Client: The target is a YkuS family protein from Clostridia: MDRIVAVDEDLSSLKEALEEHGYSVVGLGEGDIKKAHAVVVSGMDQNIMLMEDIKTKVPVFSAEGKTQREIIEDLEEYFENLH

The starting nanobody, numbered sequentially along the chain, is: QVQLVESGGGLVQAGGSLRLSCAASGRTSSLYAIGWFRQAQGKEREFVATIVWRSGSTYYTNSVKGRFTISRDDATNTVYLQMNSLKPEDTAIYYCAAQFPYIPNGYSDPDEYKYWGQGTQVTVSS

The two are predicted to dock like this:
């Protein structure tokens, strides 16, 4: 199953790394978030309010204080546990 | 992976107080919220309170507002539930649970919490 990850536009190097790991990457538009299987944001406080306003239950991961590798590990662990 | 261990349950008289603790260990930097749920005999697990890890925002079910207070200690990765003015209706197994990843609008839904403790019994006698 191809996974769609919505990523904050400020995280451009993460987008490339995710694509190398087989993910389809989209932005943080409302339509993009609604079709995504996960969302990665650069900061939680402001983006938590945005995600709650969209009324979606898509999982949200924060890049704050994490390396690219740590973010990818979080996503891989989450998706592996869905099987 | 995250482990949650509850403590502080017990038997208390109506009107009394208890403080529950939930100690988190493992990959705790990935946690976004820790909350408390309770399950009385013969009933479904119900939401009690949640605290969002980074922001400190708190949410409570209506029946405990003004009586229960959720808080956290960053230094020990521990979340507390201070329960005051306890009633027999508060009798239940209390579970702490953690969200990873954050699930918007899911703070009161037990299905949106990935990690769970074993539970601690709270019994309030009249």
């Amino acid at each position: 199953m191809d996974r769609i990850v919505a990523v904050d536009e400020d995280l451009s190097s993460l987008k490339e790394a995710l694509e190398e790991h087989g993910y389809s990457v989209v932005g943080l538009g409302e339509g993009d978030i609604k079709k995504a299987h996960a969302v990665v944001v650069s900061g939680m406080d402001q983006n938590i309010m945005l995600m709650e306003d969209i009324k979606t239950k898509v999982p949200v991961f924060s890049a704050e204080g994490k390396t690219q590798r740590e973010i990818i590990e979080d996503l891989e662990e989450y998706f592996e546990n869905l099987h | 992976q995250v482990q949650l261990v509850e403590s502080g349950g017990g038997l208390v008289q109506a009107g009394g107080s208890l403080r529950l603790s939930c100690a988190a260990s493992g990959r705790t930097s990935s946690l976004y919220a820790i909350g408390w749920f309770r399950q009385a005999q013969g009933k479904e697990r119900e939401f009690v309170a949640t605290i969002v890890w980074r922001s400190g925002s708190t949410y409570y079910t209506n029946s405990v507002k003004g009586r229960f207070t959720i808080s956290r200690d960053d230094a020990t990765n521990t979340v507390y539930l201070q329960m005051n003015s306890l009633k027999p209706e508060d009798t239940a197994i209390y579970y702490c649970a953690a969200q990873f990843p954050y699930i918007p609008n899911g703070y009161s839904d037990p299905d949106e919490y990935k990690y769970w403790g074993q539970g601690t019994q709270v019994t309030v006698s009249s």

Consultant: Every structure and substitution effect here is inferred from computational prediction rather than measured.

Client: Compare the I103M mutant with the starting design, our reference: which is predicted to bind more tightly?

Consultant: The reference. Its I103, in CDR3, rests against target K57 and P59, whereas the mutant cannot be placed reliably. A branched side chain may fit there better than flexible methionine.

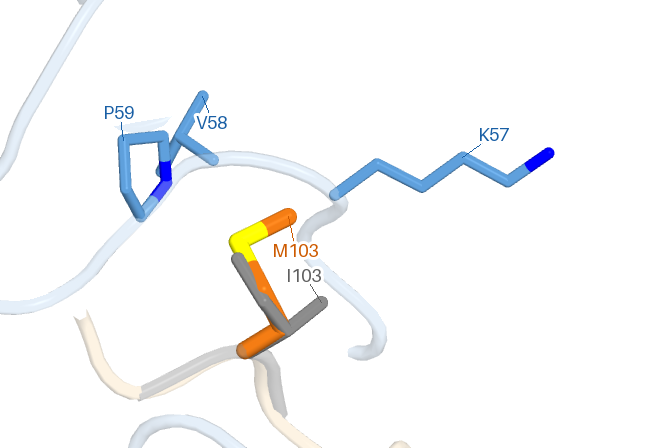
I103M beside target K57, V58 and P59, with the old side chain gray, the new one orange and target residues blue. Dashes in these pictures mark polar contacts in a single prediction; only those that persist from model to model count as bonds in the text.

Client: Is P101M, also in CDR3, a predicted upgrade for binding?

Consultant: No, a downgrade. Proline nestles against target P59, F61 and Y78, and methionine leaves the docking uncertain. Hydrophobic character alone is apparently insufficient.

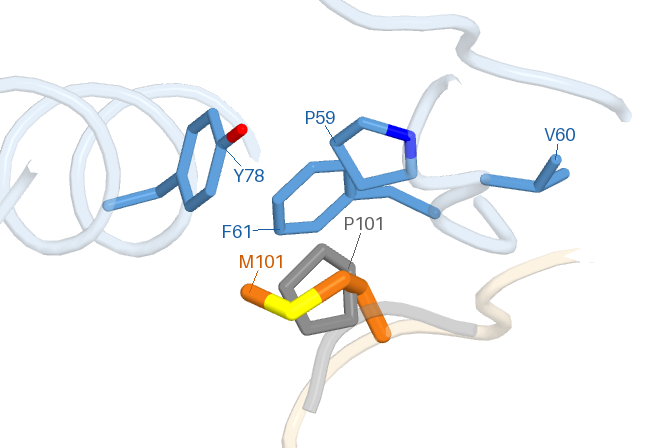
P101M with target P59, V60, F61 and Y78.

Client: Should the R27L mutant bind less or more avidly?

Consultant: More avidly, by prediction, so it becomes the reference. This CDR1 arginine forms salt bridges with target D74 and E77, while leucine makes no lasting contact. The binder shifts, however: its Y32 loses contact with target M44 and S62, and its L31 settles against target I48, V60 and S62. The benefit may come from that new seating.

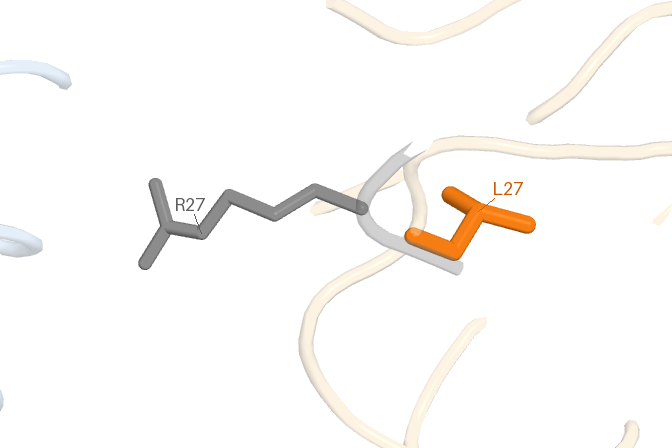
R27L, with the old binder superimposed on the new pose.

Client: Classify the predicted effect of R54N on affinity: enhancing, neutral or detrimental?

Consultant: Detrimental. R54, in CDR2, forms salt bridges with target D45 and E64, hydrogen-bonds to the G43 backbone and touches I48. Asparagine keeps only the I48 contact, probably lacking the reach and charge for this acidic patch.

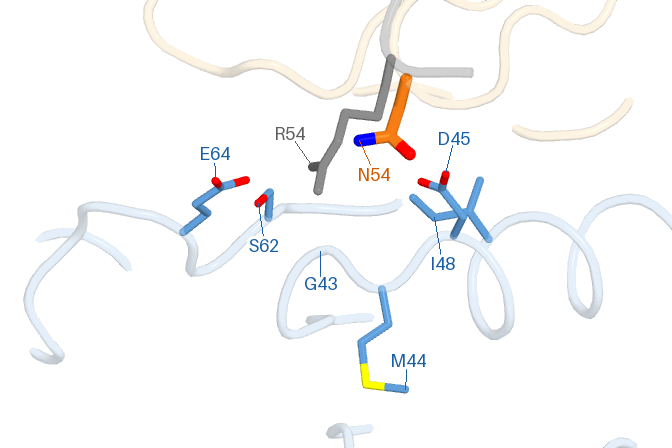
R54N with target G43, D45, I48 and E64.

Client: Which is expected to bind more tightly, P101F or the reference?

Consultant: The reference, by far. Proline's fit against target P59, F61 and Y78 gives way to no dependable arrangement. Since methionine also fares worse, the site likely needs proline's compactness or its backbone constraint.

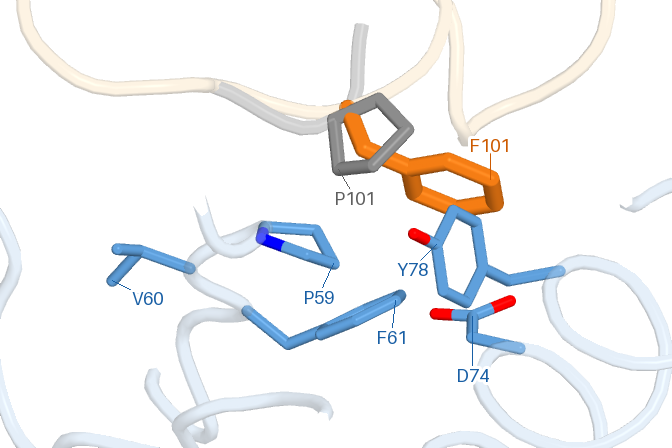
P101F with target P59, F61, D74 and Y78.

Client: Is E112A an upgrade in the predictions?

Consultant: No, it's a downgrade. This CDR3 glutamate lies against target K57, which alanine does not hold. Binder L31 also loses its packing, despite new contacts from binder S30, Y32 and Y102. The acid may help position the binder beside the lysine.

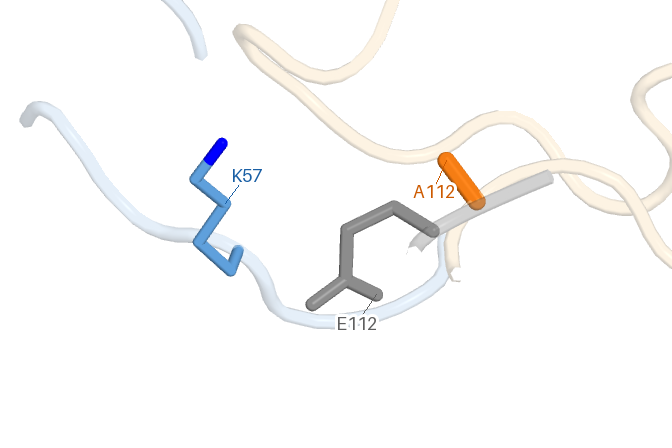
E112A with target K57.

Client: Is the P104S mutant modelled as binding less or more avidly?

Consultant: Much less avidly. The CDR3 proline sits on target M51 and V60, and with serine no convincing complex emerges. A small polar residue presumably gives up both hydrophobic contact and loop rigidity.

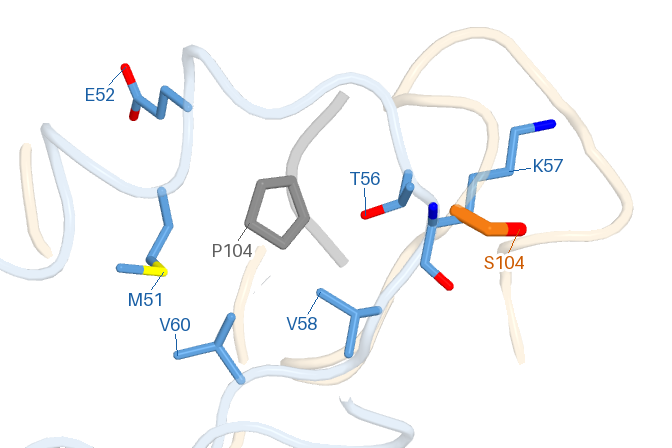
P104S superimposed on the earlier pose, with target M51, E52 and V60.

Client: How would you classify the computed effect of S57D?

Consultant: Neutral, so the reference stays. This CDR2 serine only grazes target M49 and E52, and aspartate makes no persistent contact. Binder P104 picks up target E52, without evident benefit. There seems little to lose at this position in this pose.

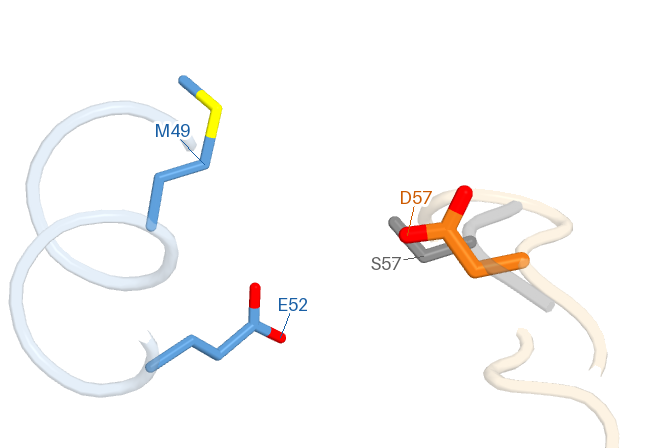
S57D with target M49 and E52.

Client: Between I103N and the reference, which has the tighter predicted binding?

Consultant: The reference, by a wide margin. Isoleucine covers target K57, V58 and P59, while asparagine leaves the binder without a clear placement. Together with methionine, this suggests that both shape and nonpolar character matter.

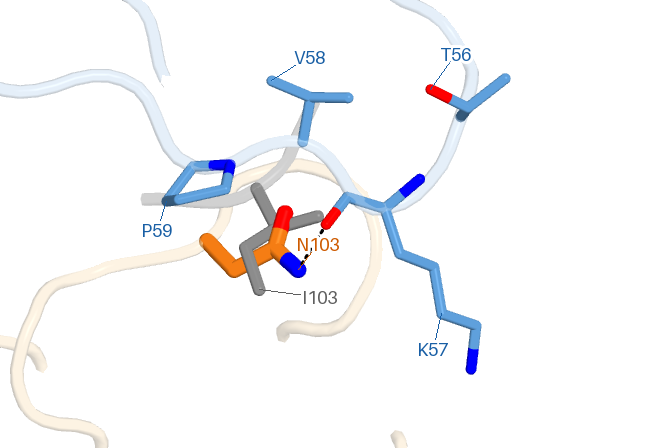
I103N with target K57, V58 and P59.

Client: Does Y102R upgrade the predicted binding?

Consultant: No, it's a large downgrade. This CDR3 tyrosine leans on target E52 and hydrogen-bonds to it, while its backbone pairs with that of target V60. Arginine could in principle pair with E52, yet its docking is unreliable. The aromatic ring may be what holds this segment in register.

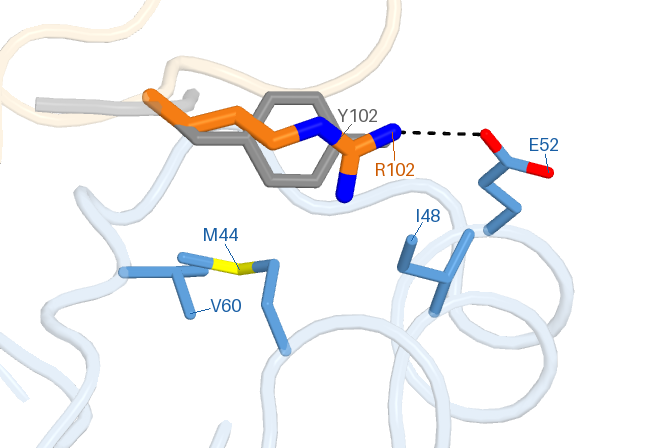
Y102R with target M44, I48, E52 and V60.

Client: Do you expect the K114F mutant to bind less or more avidly?

Consultant: Far less avidly, in the prediction. This CDR3 lysine merely brushes target N81, yet phenylalanine yields no trustworthy complex. So light a contact doesn't explain the loss, though positive charge may suit this acidic target.

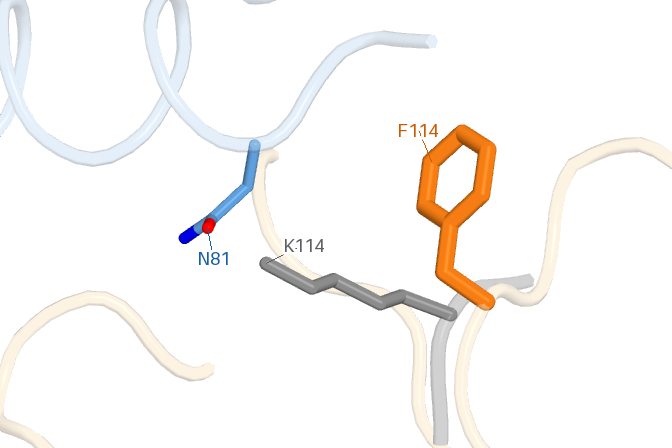
K114F with target N81.

Client: Is W53R predicted to be enhancing, neutral or detrimental?

Consultant: Enhancing, and it joins R27L in the reference. Neither residue at this CDR2 position touches the target consistently. Binder P104 gains contact with target E52, but that also happens with R54N and S57D, so the contacts leave the gain unexplained.

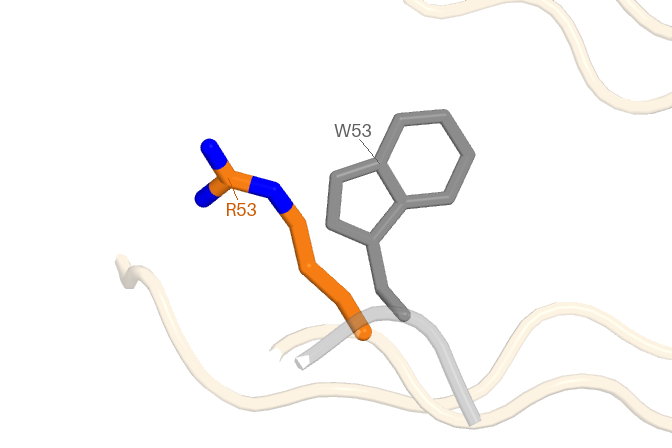
Close-up of W53R, with no target residue near enough to draw.

Client: Compare Y59D with that reference: which should bind more tightly?

Consultant: The reference is strongly favored in the prediction. This CDR2 tyrosine only skims target E52. Aspartate makes no stable contact, and binder Y102 loses its hydrogen bond to E52. A nearby negative charge may repel that glutamate, or the ring may support the binder's loops.

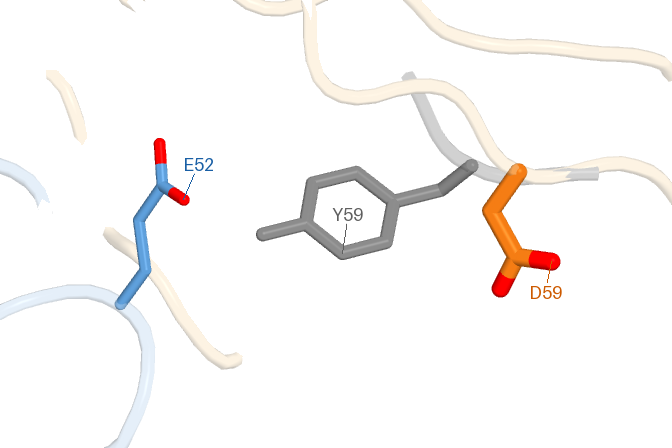
Y59D with target E52.

Client: Is R54S a computed upgrade?

Consultant: No, a downgrade. Arginine engages target G43, D45, I48 and E64, while serine hardly reaches D45. Hydrogen bonds also disappear from binder S30 to target E64, and from binder S55 and S57 to target E52. As with asparagine, a short neutral side chain seems unable to anchor CDR2.

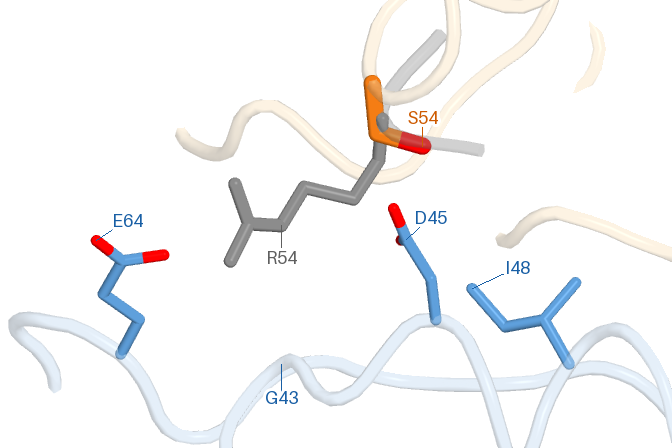
R54S with target G43, D45, I48 and E64.

Client: Is the D109E mutant predicted to bind less or more avidly?

Consultant: About equally avidly, so it is not kept. The CDR3 aspartate's salt bridge with target K57 dwindles to a glancing contact, and binder E112 loses its bridge too. Binder N105 gains a hydrogen bond to the target T56 backbone, which may compensate, or those bridges may contribute little.

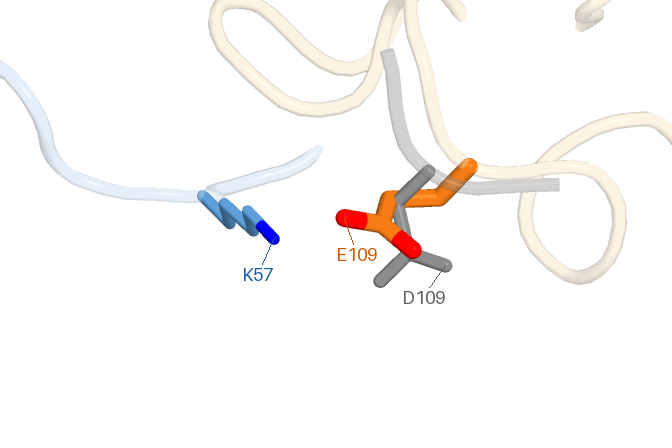
D109E with target K57.

Client: Classify N105Q for predicted affinity.

Consultant: Strongly detrimental. This CDR3 asparagine hydrogen-bonds to the target K55 backbone and lies against K55 and K57. With glutamine, the binder's position becomes doubtful. The amide is unchanged, so the extra methylene probably spoils a close fit.

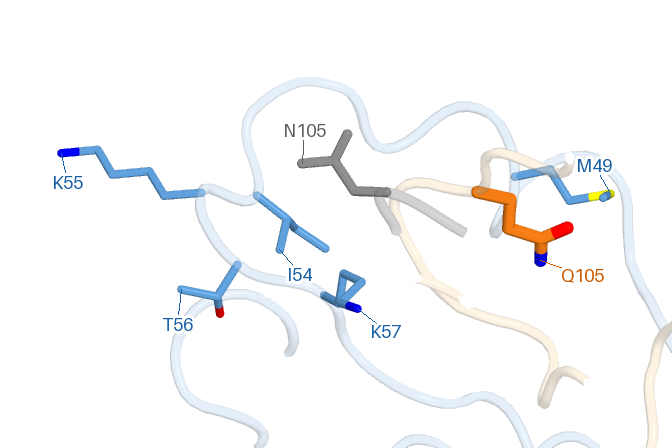
N105Q with target K55, T56 and K57.

Client: Which is modelled to bind more tightly, G106A or the reference?

Consultant: The G106A mutant, which is carried forward. This CDR3 glycine has only a fleeting contact with target K57, and alanine has no steady one. Binder N105 loses its bond to the target K55 backbone, and binder D109 and E112 lose their salt bridges with K57. Those losses don't explain an improvement, though alanine may stiffen the loop.

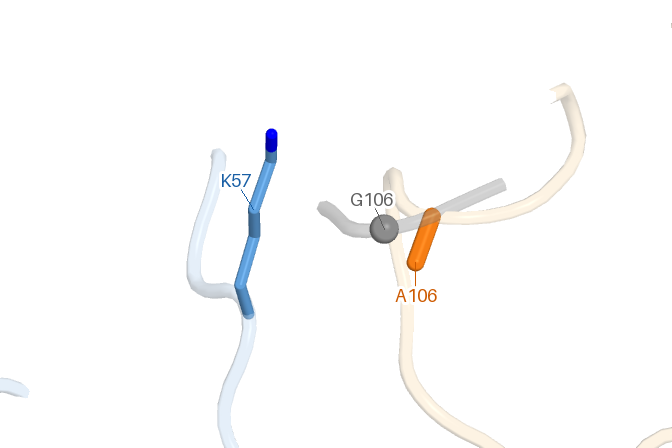
G106A with target K57.

Client: Which design is best overall?

Consultant: The one combining R27L, W53R and G106A. It is predicted to bind far better than the start, with a confidently modelled interface. Its sequence is: QVQLVESGGGLVQAGGSLRLSCAASGLTSSLYAIGWFRQAQGKEREFVATIVRRSGSTYYTNSVKGRFTISRDDATNTVYLQMNSLKPEDTAIYYCAAQFPYIPNAYSDPDEYKYWGQGTQVTVSS

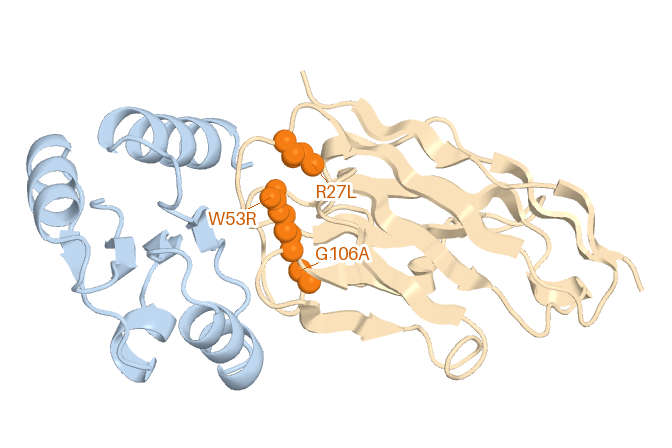
The final complex, with the target pale blue, the binder pale orange and side chains that differ from the start as orange spheres.

Client: What does this target want from a binder?

Consultant: The predictions favor a closely fitted CDR3 along the target's P59 to F61 stretch. That means compact prolines at 101, against target P59, F61 and Y78, and at 104, against M51, E52 and V60. Between them, tyrosine at 102 bonds to target E52 and the V60 backbone, and branched, nonpolar isoleucine at 103 covers K57 and P59. A short amide at 105 reaches the target backbone, at E52 and T56 in the final design.

Around that core, they favor a long positive side chain at 54 for target D45 and E64, and lysine at 114, which ends up paired with target E77. Binder L31 supplies hydrophobic contact with target I48, V60 and S62, while binder serines hydrogen-bond to the target: S30 to S62 and E64, and S55 and S57 to E52.

They disfavor replacing the residues at 101 to 105, even conservatively, and shortening R54. Aspartate at 59, alanine at 112 and phenylalanine at 114 are also best avoided. Salt bridges are not all worth preserving, and the predicted gains come at 27, 53 and 106, where the new side chains have no steady contact with the target.